A nanobody against a phage tail assembly chaperone

This site asked a binder to cover exposed, greasy strands while also satisfying a helical face where acidic, basic and hydrophobic side chains lay close together. The first task called for shape complementarity, the second for polar partners that could repay the cost of displacing water. The target was a tail assembly chaperone from an unclassified Caudoviricetes phage, and the binder was a nanobody.

Target: MKRKLWVLFIMNEADAEPIPVVIRPFTRFEMRRMEQHVKLLEGVGVPARFDPVREEVVDSWTAIA

Starting nanobody: QVQLQESGGGLVQAGGSLRLSCAASGSSGTLLGMGWYRQAPGKQRELVAHSNSFGQTAYADSVKGRFTISRDNAKNTVYLQMNSLKPEDTAVYYCNALYEYSPADLGNYWGQGTQVTVSS

In silico complex, binder last:
């Protein structure tokens, strides 16, 4: 059974594929703080998103070809 | 307090190459990734390239195939190799570093910028 991990992505507005920068479980308190950071990053020109991702998808990212 | 120092900018003719460097000093917490942004006069700052701690890279469409980001983790240094430069690449290039100091406590740091000017 695969679990979900929470991921902070840095997004490139000229590129449809975001890049992950933080991957781990988060508590509900930490999730709220991360959403605040997403807004702050966007405000300084660093588009960001904080979303859940299935573990098997994360594994494909970290298993460098 | 993290400090970022860019170097390697300058004036170059179209079709030429430059290599930017950015060294991070004074750090606390975990480095999440480093990247390069640029800002031309009258335009918004845009992401050029990013290298995360997993060995993945991302590029703006306008620079794909011409620019390559790389890192030397032992030196906390990120590089941007810029080839086949065009006048539209003219901008101030900023180094960026993102850290996590404690769970869900992020620090976002910028260098002072280095000018890149591409003449035709």
């Amino acid at each position: 059974m695969k679990r979900k991990l929470w991921v902070l992505f840095i997004m490139n507005e000229a590129d449809a594929e975001p890049i992950p920068v933080v991957i781990r479980p988060f508590t509900r308190f930490e999730m709220r703080r991360m959403e605040q950071h997403v807004k702050l990053l966007e405000g300084v020109g660093v588009p960001a998103r904080f979303d859940p991702v299935r573990e098997e998808v994360v594994d494909s990212w970290t298993a460098i070809a | 307090q993290v400090q970022l120092q860019e170097s390697g900018g300058g004036l170059v003719q179209a079709g030429g190459s430059l290599r930017l460097s950015c060294a991070a000093s004074g750090s606390s917490g975990t480095l999440l990734g480093m990247g390069w942004y640029r800002q031309a006069p009258g335009k918004q700052r845009e992401l050029v390239a990013h290298s995360n701690s997993f060995g993945q890279t991302a590029y703006a469409d306008s620079v794909k195939g011409r620019f390559t980001i790389s890192r030397d983790n032992a030196k906390n240094t990120v590089y941007l190799q810029m080839n086949s430069l065009k006048p539209e690449d003219t901008a101030v290039y900023y180094c960026n570093a993102l850290y996590e100091y404690s769970p869900a406590d992020l620090g976002n740091y910028w260098g002072q910028g280095t000018q890149v000017t591409v003449s035709s």

Every structure and change in binding described here was computed rather than measured. Numbering runs sequentially along each chain, not by an antibody scheme. All substitutions were in the nanobody, and each design was compared with the best so far, the working design.

Design 1. My reading of the prediction was that p.His50Phe + p.Pro103Trp strengthened binding. In CDR2, His50 had rested on the target's Ile19 and Val21; phenylalanine kept both and reached Ile10, a plausible fit for a nonpolar ring on nonpolar strands. In CDR3, Trp103 only grazed target Phe29, Glu30 and Arg33, where proline had packed against Glu30. Neither substitution could be credited alone, and both entered the working design.

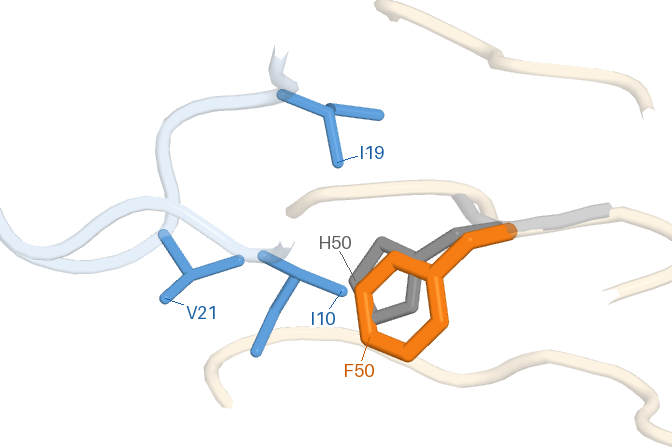
The p.His50Phe substitution beside target Ile10, Ile19 and Val21, with the old side chain gray, the new one orange and target residues blue. The close-ups each come from a single predicted structure, whose polar contacts are dashed; a bond that most other predictions lack is treated as absent in the text.

Design 2. Introduced into the working design, p.Thr57Val + p.Leu98Ile + p.Ala104Asp produced a predicted loss in binding. CDR3's Ala104 had nestled against target Phe26, Glu30 and Met34. Aspartate instead paired with target Arg33, while the binder's Asp105 lost its own salt bridge there, so one ion pair merely replaced another. Ile98, also in CDR3, gave up Leu98's firm contact with target Ile10 and Val21. CDR2 position 57 stayed peripheral.

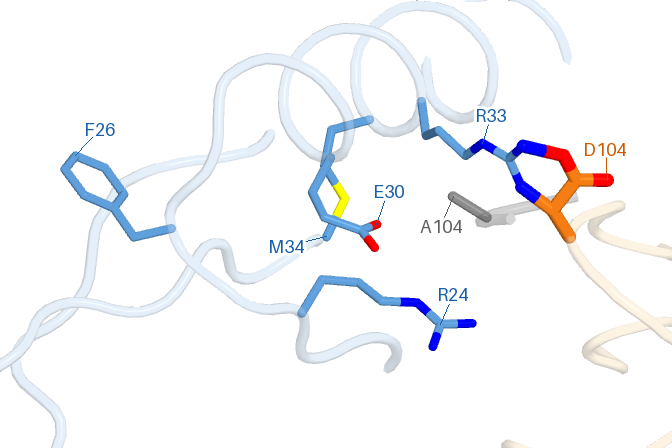
The p.Ala104Asp substitution with target Arg24, Phe26, Glu30, Arg33 and Met34.

Design 3. The computed outcome of p.Phe50Trp + p.Phe54Asn was a large loss of binding. No reliable complex emerged, so there were no new contacts to inspect. Tryptophan may have crowded the strand surface, or asparagine may have poorly replaced CDR2's Phe54 against target Pro20 and Ile23.

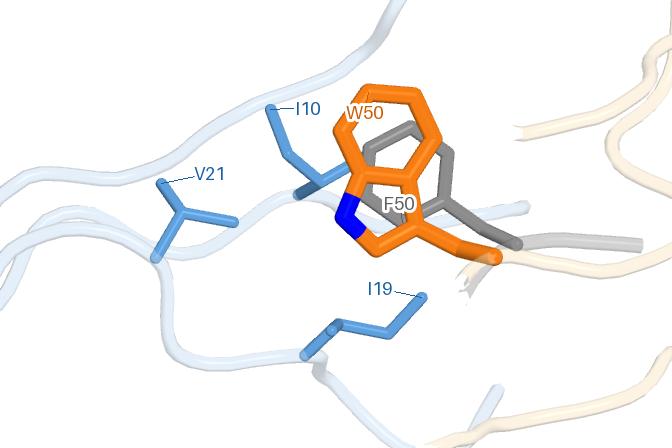
The p.Phe50Trp substitution with target Ile10, Ile19 and Val21.

Design 4. The p.Leu98Ile + p.Ala104Asp variant was predicted to bind far less strongly than the working design. Ile98 held target Ile10 but not Val21, and Asp104 only brushed target Arg33 and His37. Alanine's packing and its backbone hydrogen bond to that histidine were gone, which I suspect left a charge near the interface with little compensation.

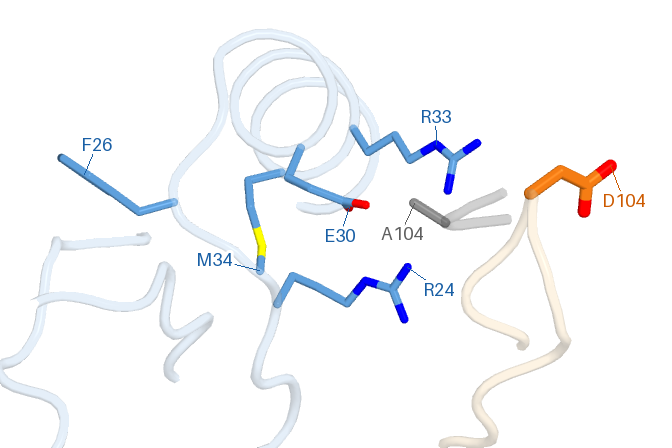
The p.Ala104Asp substitution near target Arg24, Phe26, Glu30, Arg33 and Met34.

Design 5. For p.Ser53Glu + p.Phe54Leu + p.Tyr59Phe, all in CDR2, modelled binding was on par with the working design. Position 53 made no consistent contact either way. Leu54 left target Pro20 and Ile23 for Thr62, and Phe59 kept the hydrogen bond to target Asn12, which came from the backbone and needed no hydroxyl. The binder's Asp105 lost its bridge to target Arg33 without evident net cost. The working design stood.

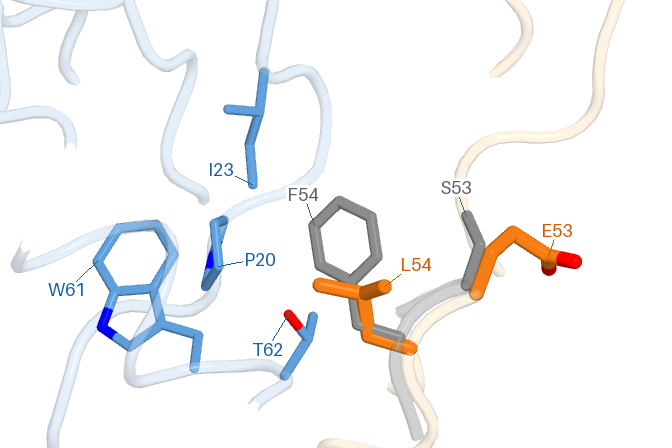
The p.Phe54Leu and p.Ser53Glu substitutions with target Pro20, Ile23, Trp61 and Thr62.

Design 6. Relative to the working design, p.Glu100Asp + p.Asp105Ser made the nanobody a poorer predicted binder. The shorter acid at CDR3 position 100 still paired with target Arg24, but neutral Ser105 could not bridge to target Arg33. That bridge had also vanished in design 5, so it was an incomplete explanation. Binder Phe50 additionally slipped off target Ile10, and binder Leu106 traded target Met34 for Leu8 and Leu41.

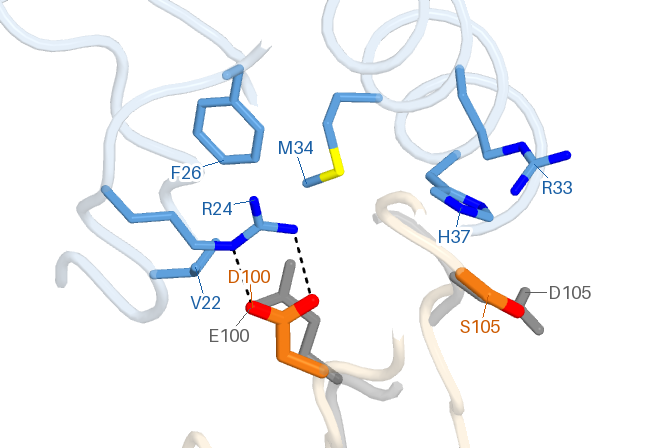
The p.Glu100Asp and p.Asp105Ser substitutions with target Arg24, Arg33, Met34 and His37.

Design 7. I took from the prediction that p.Tyr59Leu + p.Leu106Val weakened binding. Leu59 lost the backbone hydrogen bond to target Asn12. In CDR3, Leu106 had packed against target Met34 and His37 and hydrogen-bonded to the latter through its backbone. Valine kept only the histidine packing, perhaps being too short to span this part of the helix.

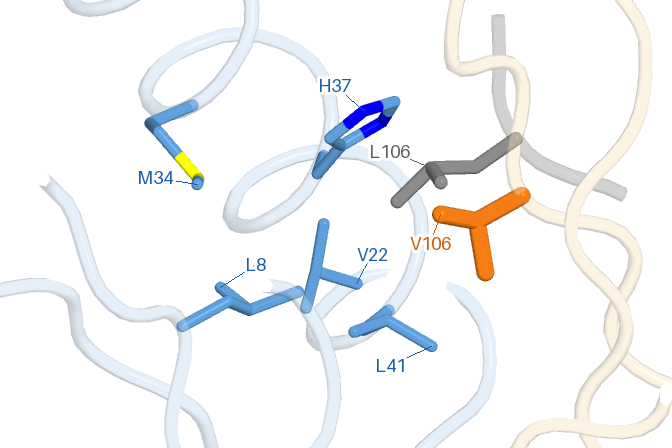
The p.Leu106Val substitution with target Leu8, Val22, Met34, His37 and Leu41.

Design 8. Placed in the working design, p.Ala104Thr + p.Asn108Ala brought a computed loss in binding. Threonine preserved the backbone bond to target His37 but leaned on Arg33 instead of Phe26, Glu30 and Met34. Ala108, late in CDR3, largely gave up asparagine's contact with target Leu41. Binder Leu32, Phe50 and Gln56 each lost a strand contact too, suggesting a wider loosening.

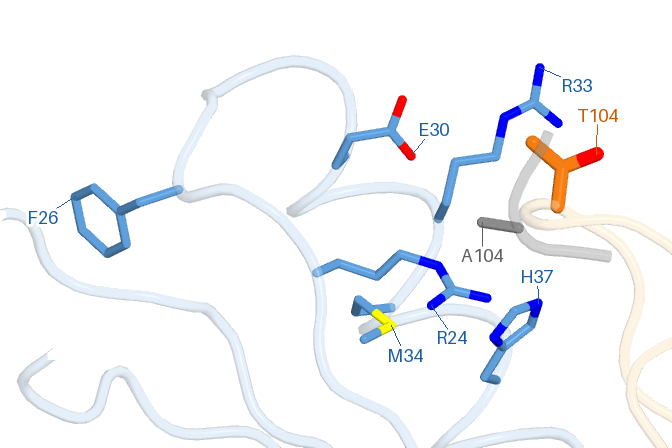
The p.Ala104Thr substitution with target Phe26, Glu30, Arg33, Met34 and His37.

Design 9. The predicted outcome of p.Ala104Asp + p.Asn108Ala was a gain in binding. Asp104 sat close to the like charge of target Glu30, but its backbone now hydrogen-bonded to both target Arg33 and His37, and it made a further bond to the histidine. Ala108 made only glancing contact, while framework Trp110 gained a bond to the backbone of target Val44. Each substitution had appeared in losing designs, so I inferred that context mattered, perhaps because the smaller residue 108 let CDR3 settle differently. Both were carried forward.

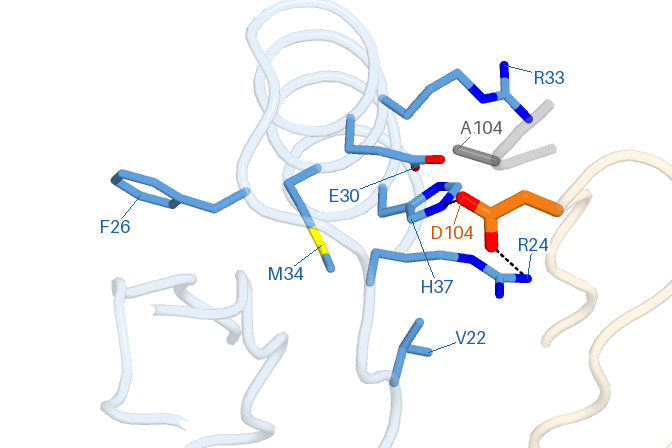
The p.Ala104Asp substitution with target Phe26, Glu30, Arg33, Met34 and His37.

Design 10. The p.Phe50His + p.Phe54Ala variant was expected to bind much less strongly than the working design. The complex could not be placed with confidence. Phe54 had by now spread over target Pro20, Ile23, Trp61 and Thr62, more than a methyl group could cover, and histidine returned polarity to the patch at target Ile19 and Val21. Either could have contributed.

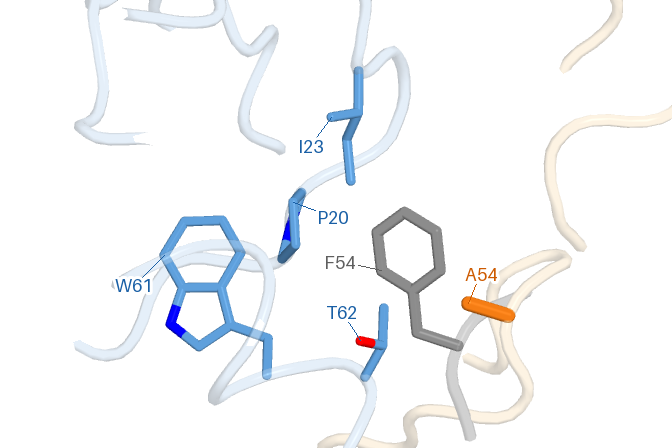
The p.Phe54Ala substitution with target Pro20, Ile23, Trp61 and Thr62.

Design 11. With p.Phe50His + p.Asp104Ala, modelled binding was far weaker than that of the working design. His50 touched the same target residues as phenylalanine, Ile19 and Val21. Ala104 recovered its old packing but kept only the backbone bond to target His37, and binder Phe54 lost target Trp61. Hydrogen bonding on the helix and a nonpolar ring on the strands seemed preferable, though their shares could not be separated.

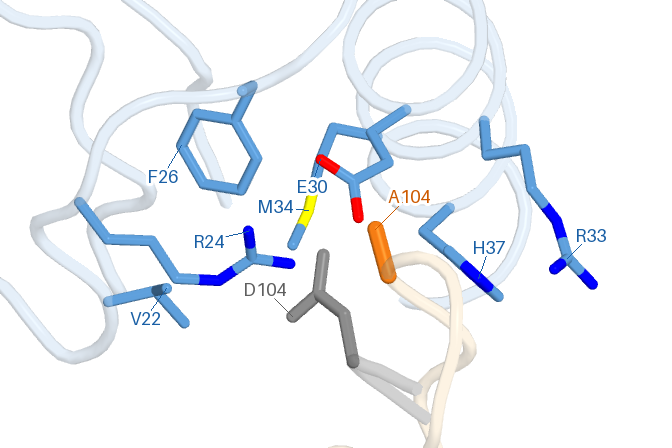
The p.Asp104Ala substitution with target Phe26, Glu30, Arg33, Met34 and His37.

Design 12. Against the working design, p.Asn52Gly + p.Leu98Met + p.Asp104Gly made the nanobody a much poorer predicted binder. No trustworthy binding mode was found. CDR2's Asn52 had packed on target Ile19 and hydrogen-bonded to the backbone of target Pro20. The glycines removed two polar side chains and probably loosened both loops, while methionine's effect on the strand contact was unknown.

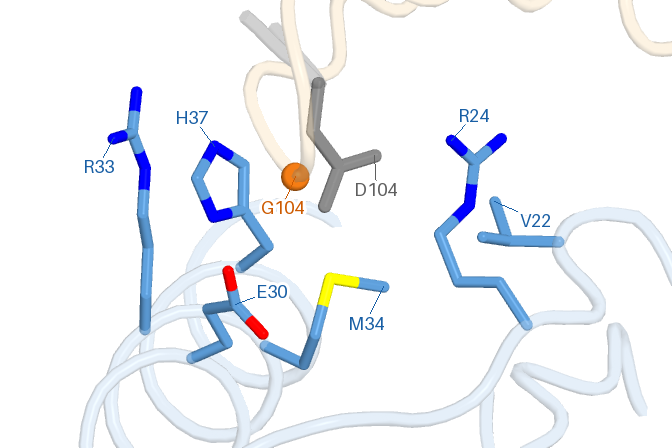
The p.Asp104Gly substitution with target Glu30, Arg33, Met34 and His37.

Design 13. As I read the prediction, p.Thr57Ala + p.Glu100Pro sharply weakened binding. Little was lost directly: position 57 still skimmed target Ile19, and Glu100 had by then only grazed target Val22. However, binder Trp103 and Asp104 both lost their backbone bonds to target Arg33. Proline, which restricts the backbone and lacks an amide hydrogen, may have reshaped CDR3.

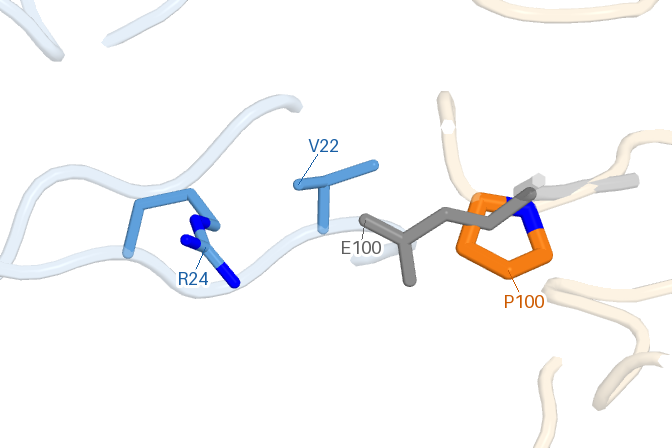
The p.Glu100Pro substitution with target Val22 and Arg24.

Design 14. Added to the working design, p.Leu98Val + p.Ala108Val produced a large computed loss in binding. The docking was too uncertain to interpret. Valine may have fallen short of target Ile10 and Val21 at position 98, or proved too bulky at 108, beside target Leu41 and Val44.

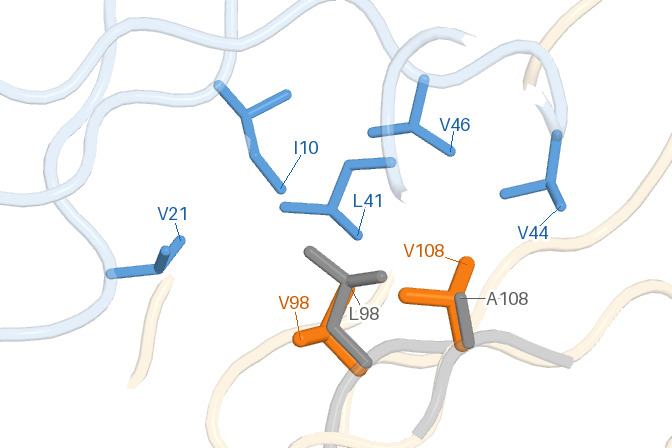
The p.Ala108Val and p.Leu98Val substitutions with target Ile10, Val21, Leu41, Val44 and Val46.

Design 15. The modelled outcome of p.Phe50Asn + p.Tyr59Arg was a steep loss of binding. No convincing complex formed. A small polar amide was a poor chemical match for target Ile19 and Val21, although the new charge at 59, whose backbone had bonded to target Asn12, could also have been responsible.

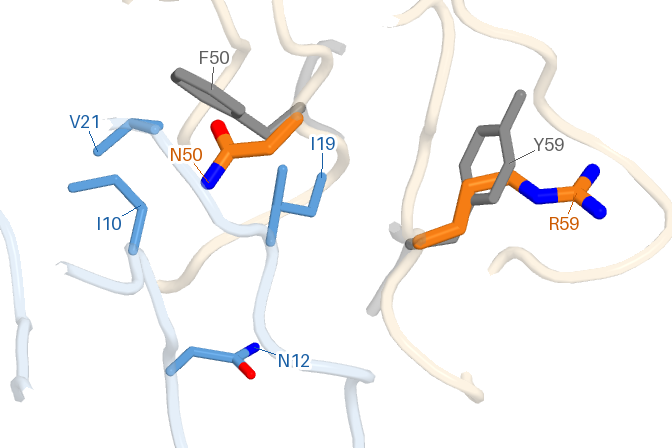
The p.Phe50Asn and p.Tyr59Arg substitutions with target Ile10, Asn12, Ile19 and Val21.

Design 16. The p.Gln56Leu + p.Ala58Gly + p.Leu98Ile variant was predicted to bind more strongly than the working design. In CDR2, Gln56 had lain on target Ile19 and Pro20; leucine bridged Pro20 and Trp61, offering a hydrocarbon partner to two rings. Gly58 eased away from target Ile19, Ile98 retained only target Ile10, and binder Leu106 moved from target Leu41 to Val22. Leu56 was an attractive explanation, but was never tested alone. All three joined the working design.

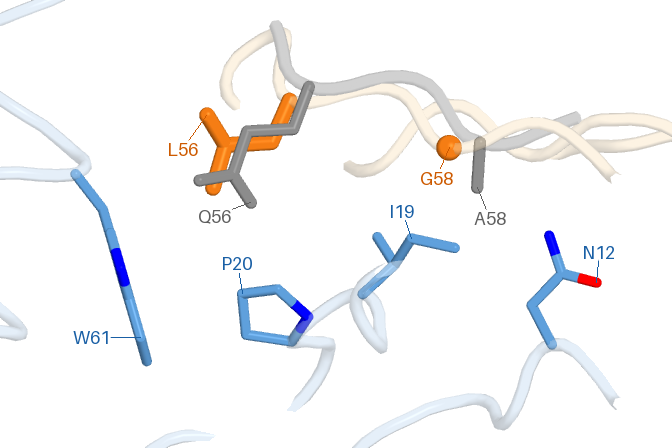
The p.Gln56Leu and p.Ala58Gly substitutions with target Asn12, Ile19, Pro20 and Trp61.

Design 17. For p.Thr57Val + p.Tyr59Phe, computed binding was about level with the working design. Neither new residue held a consistent contact, and binder Asn52 lost its packing on target Ile19. Even the backbone bond from position 59 to target Asn12 disappeared, suggesting that it contributed little here. Neither substitution was kept.

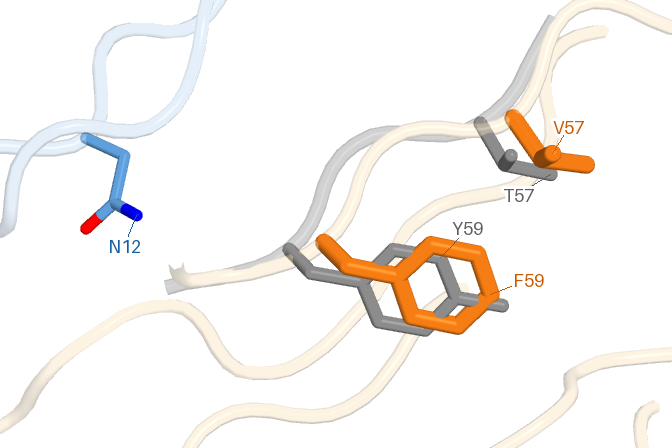
The p.Tyr59Phe and p.Thr57Val substitutions with target Asn12.

Design 18. Compared with the working design, p.Asn96Pro + p.Ile98Leu made the nanobody a far poorer predicted binder. Asn96, at the base of CDR3, had made only slight contact with target Val46, and proline made none that persisted. Leu98 took target Val21 instead of Ile10, and binder Trp103 lost its backbone bond to target Arg33. Since leucine had served in earlier working designs, I suspected that proline distorted the loop.

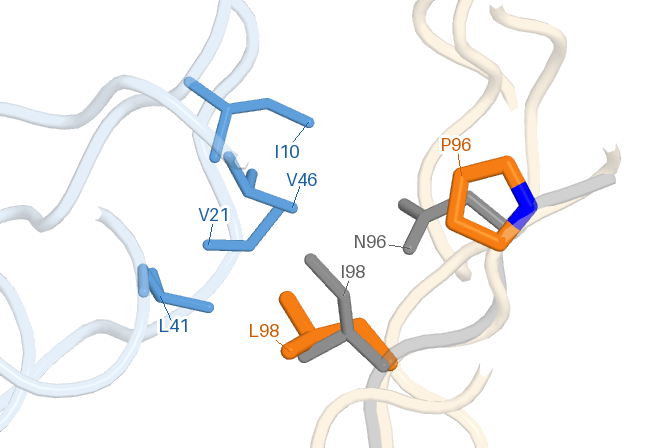
The p.Ile98Leu and p.Asn96Pro substitutions with target Ile10, Val21, Leu41 and Val46.

The best overall was design 16, carrying p.His50Phe + p.Gln56Leu + p.Ala58Gly + p.Leu98Ile + p.Pro103Trp + p.Ala104Asp + p.Asn108Ala. It was predicted to bind far better than the starting nanobody, with moderate confidence in its interface.

Final nanobody: QVQLQESGGGLVQAGGSLRLSCAASGSSGTLLGMGWYRQAPGKQRELVAFSNSFGLTGYADSVKGRFTISRDNAKNTVYLQMNSLKPEDTAVYYCNAIYEYSWDDLGAYWGQGTQVTVSS

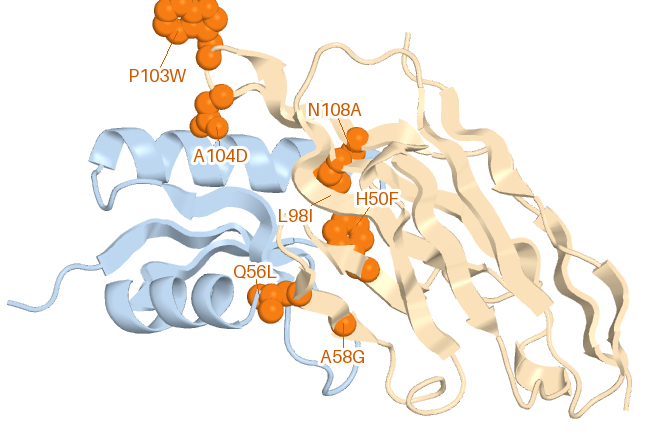
The whole final complex, with the target pale blue, the binder pale orange and side chains that differ from the start as orange spheres.

The predictions favored nonpolar coverage of the target's strands and their surroundings: binder Phe50 over target Ile10, Ile19 and Val21, isoleucine or leucine at 98 beside target Ile10, and sizeable hydrophobes at 54 and 56 near target Pro20, Ile23, Trp61 and Thr62. Binder Asn52 supplied a hydrogen bond to the target backbone there, and framework Trp110 covered target Gly45 and Val46.

On the helix, the models favored polar partners for target Arg33 and His37, supplied by the backbone of binder Trp103 and by Asp104 and Asp105, with Leu106 packed alongside. Asp104 appeared in improved designs only together with Ala108, and it remained close to target Glu30. Binder positions 53 and 57 looked peripheral, and 59 accepted either tyrosine or phenylalanine.

With the caveat that substitutions always came in groups, the predictions argued against polar residues or tryptophan at binder position 50, small or polar residues at 54, glycine at 52 or 104, valine at 98, 106 or 108, and proline at 96 or 100.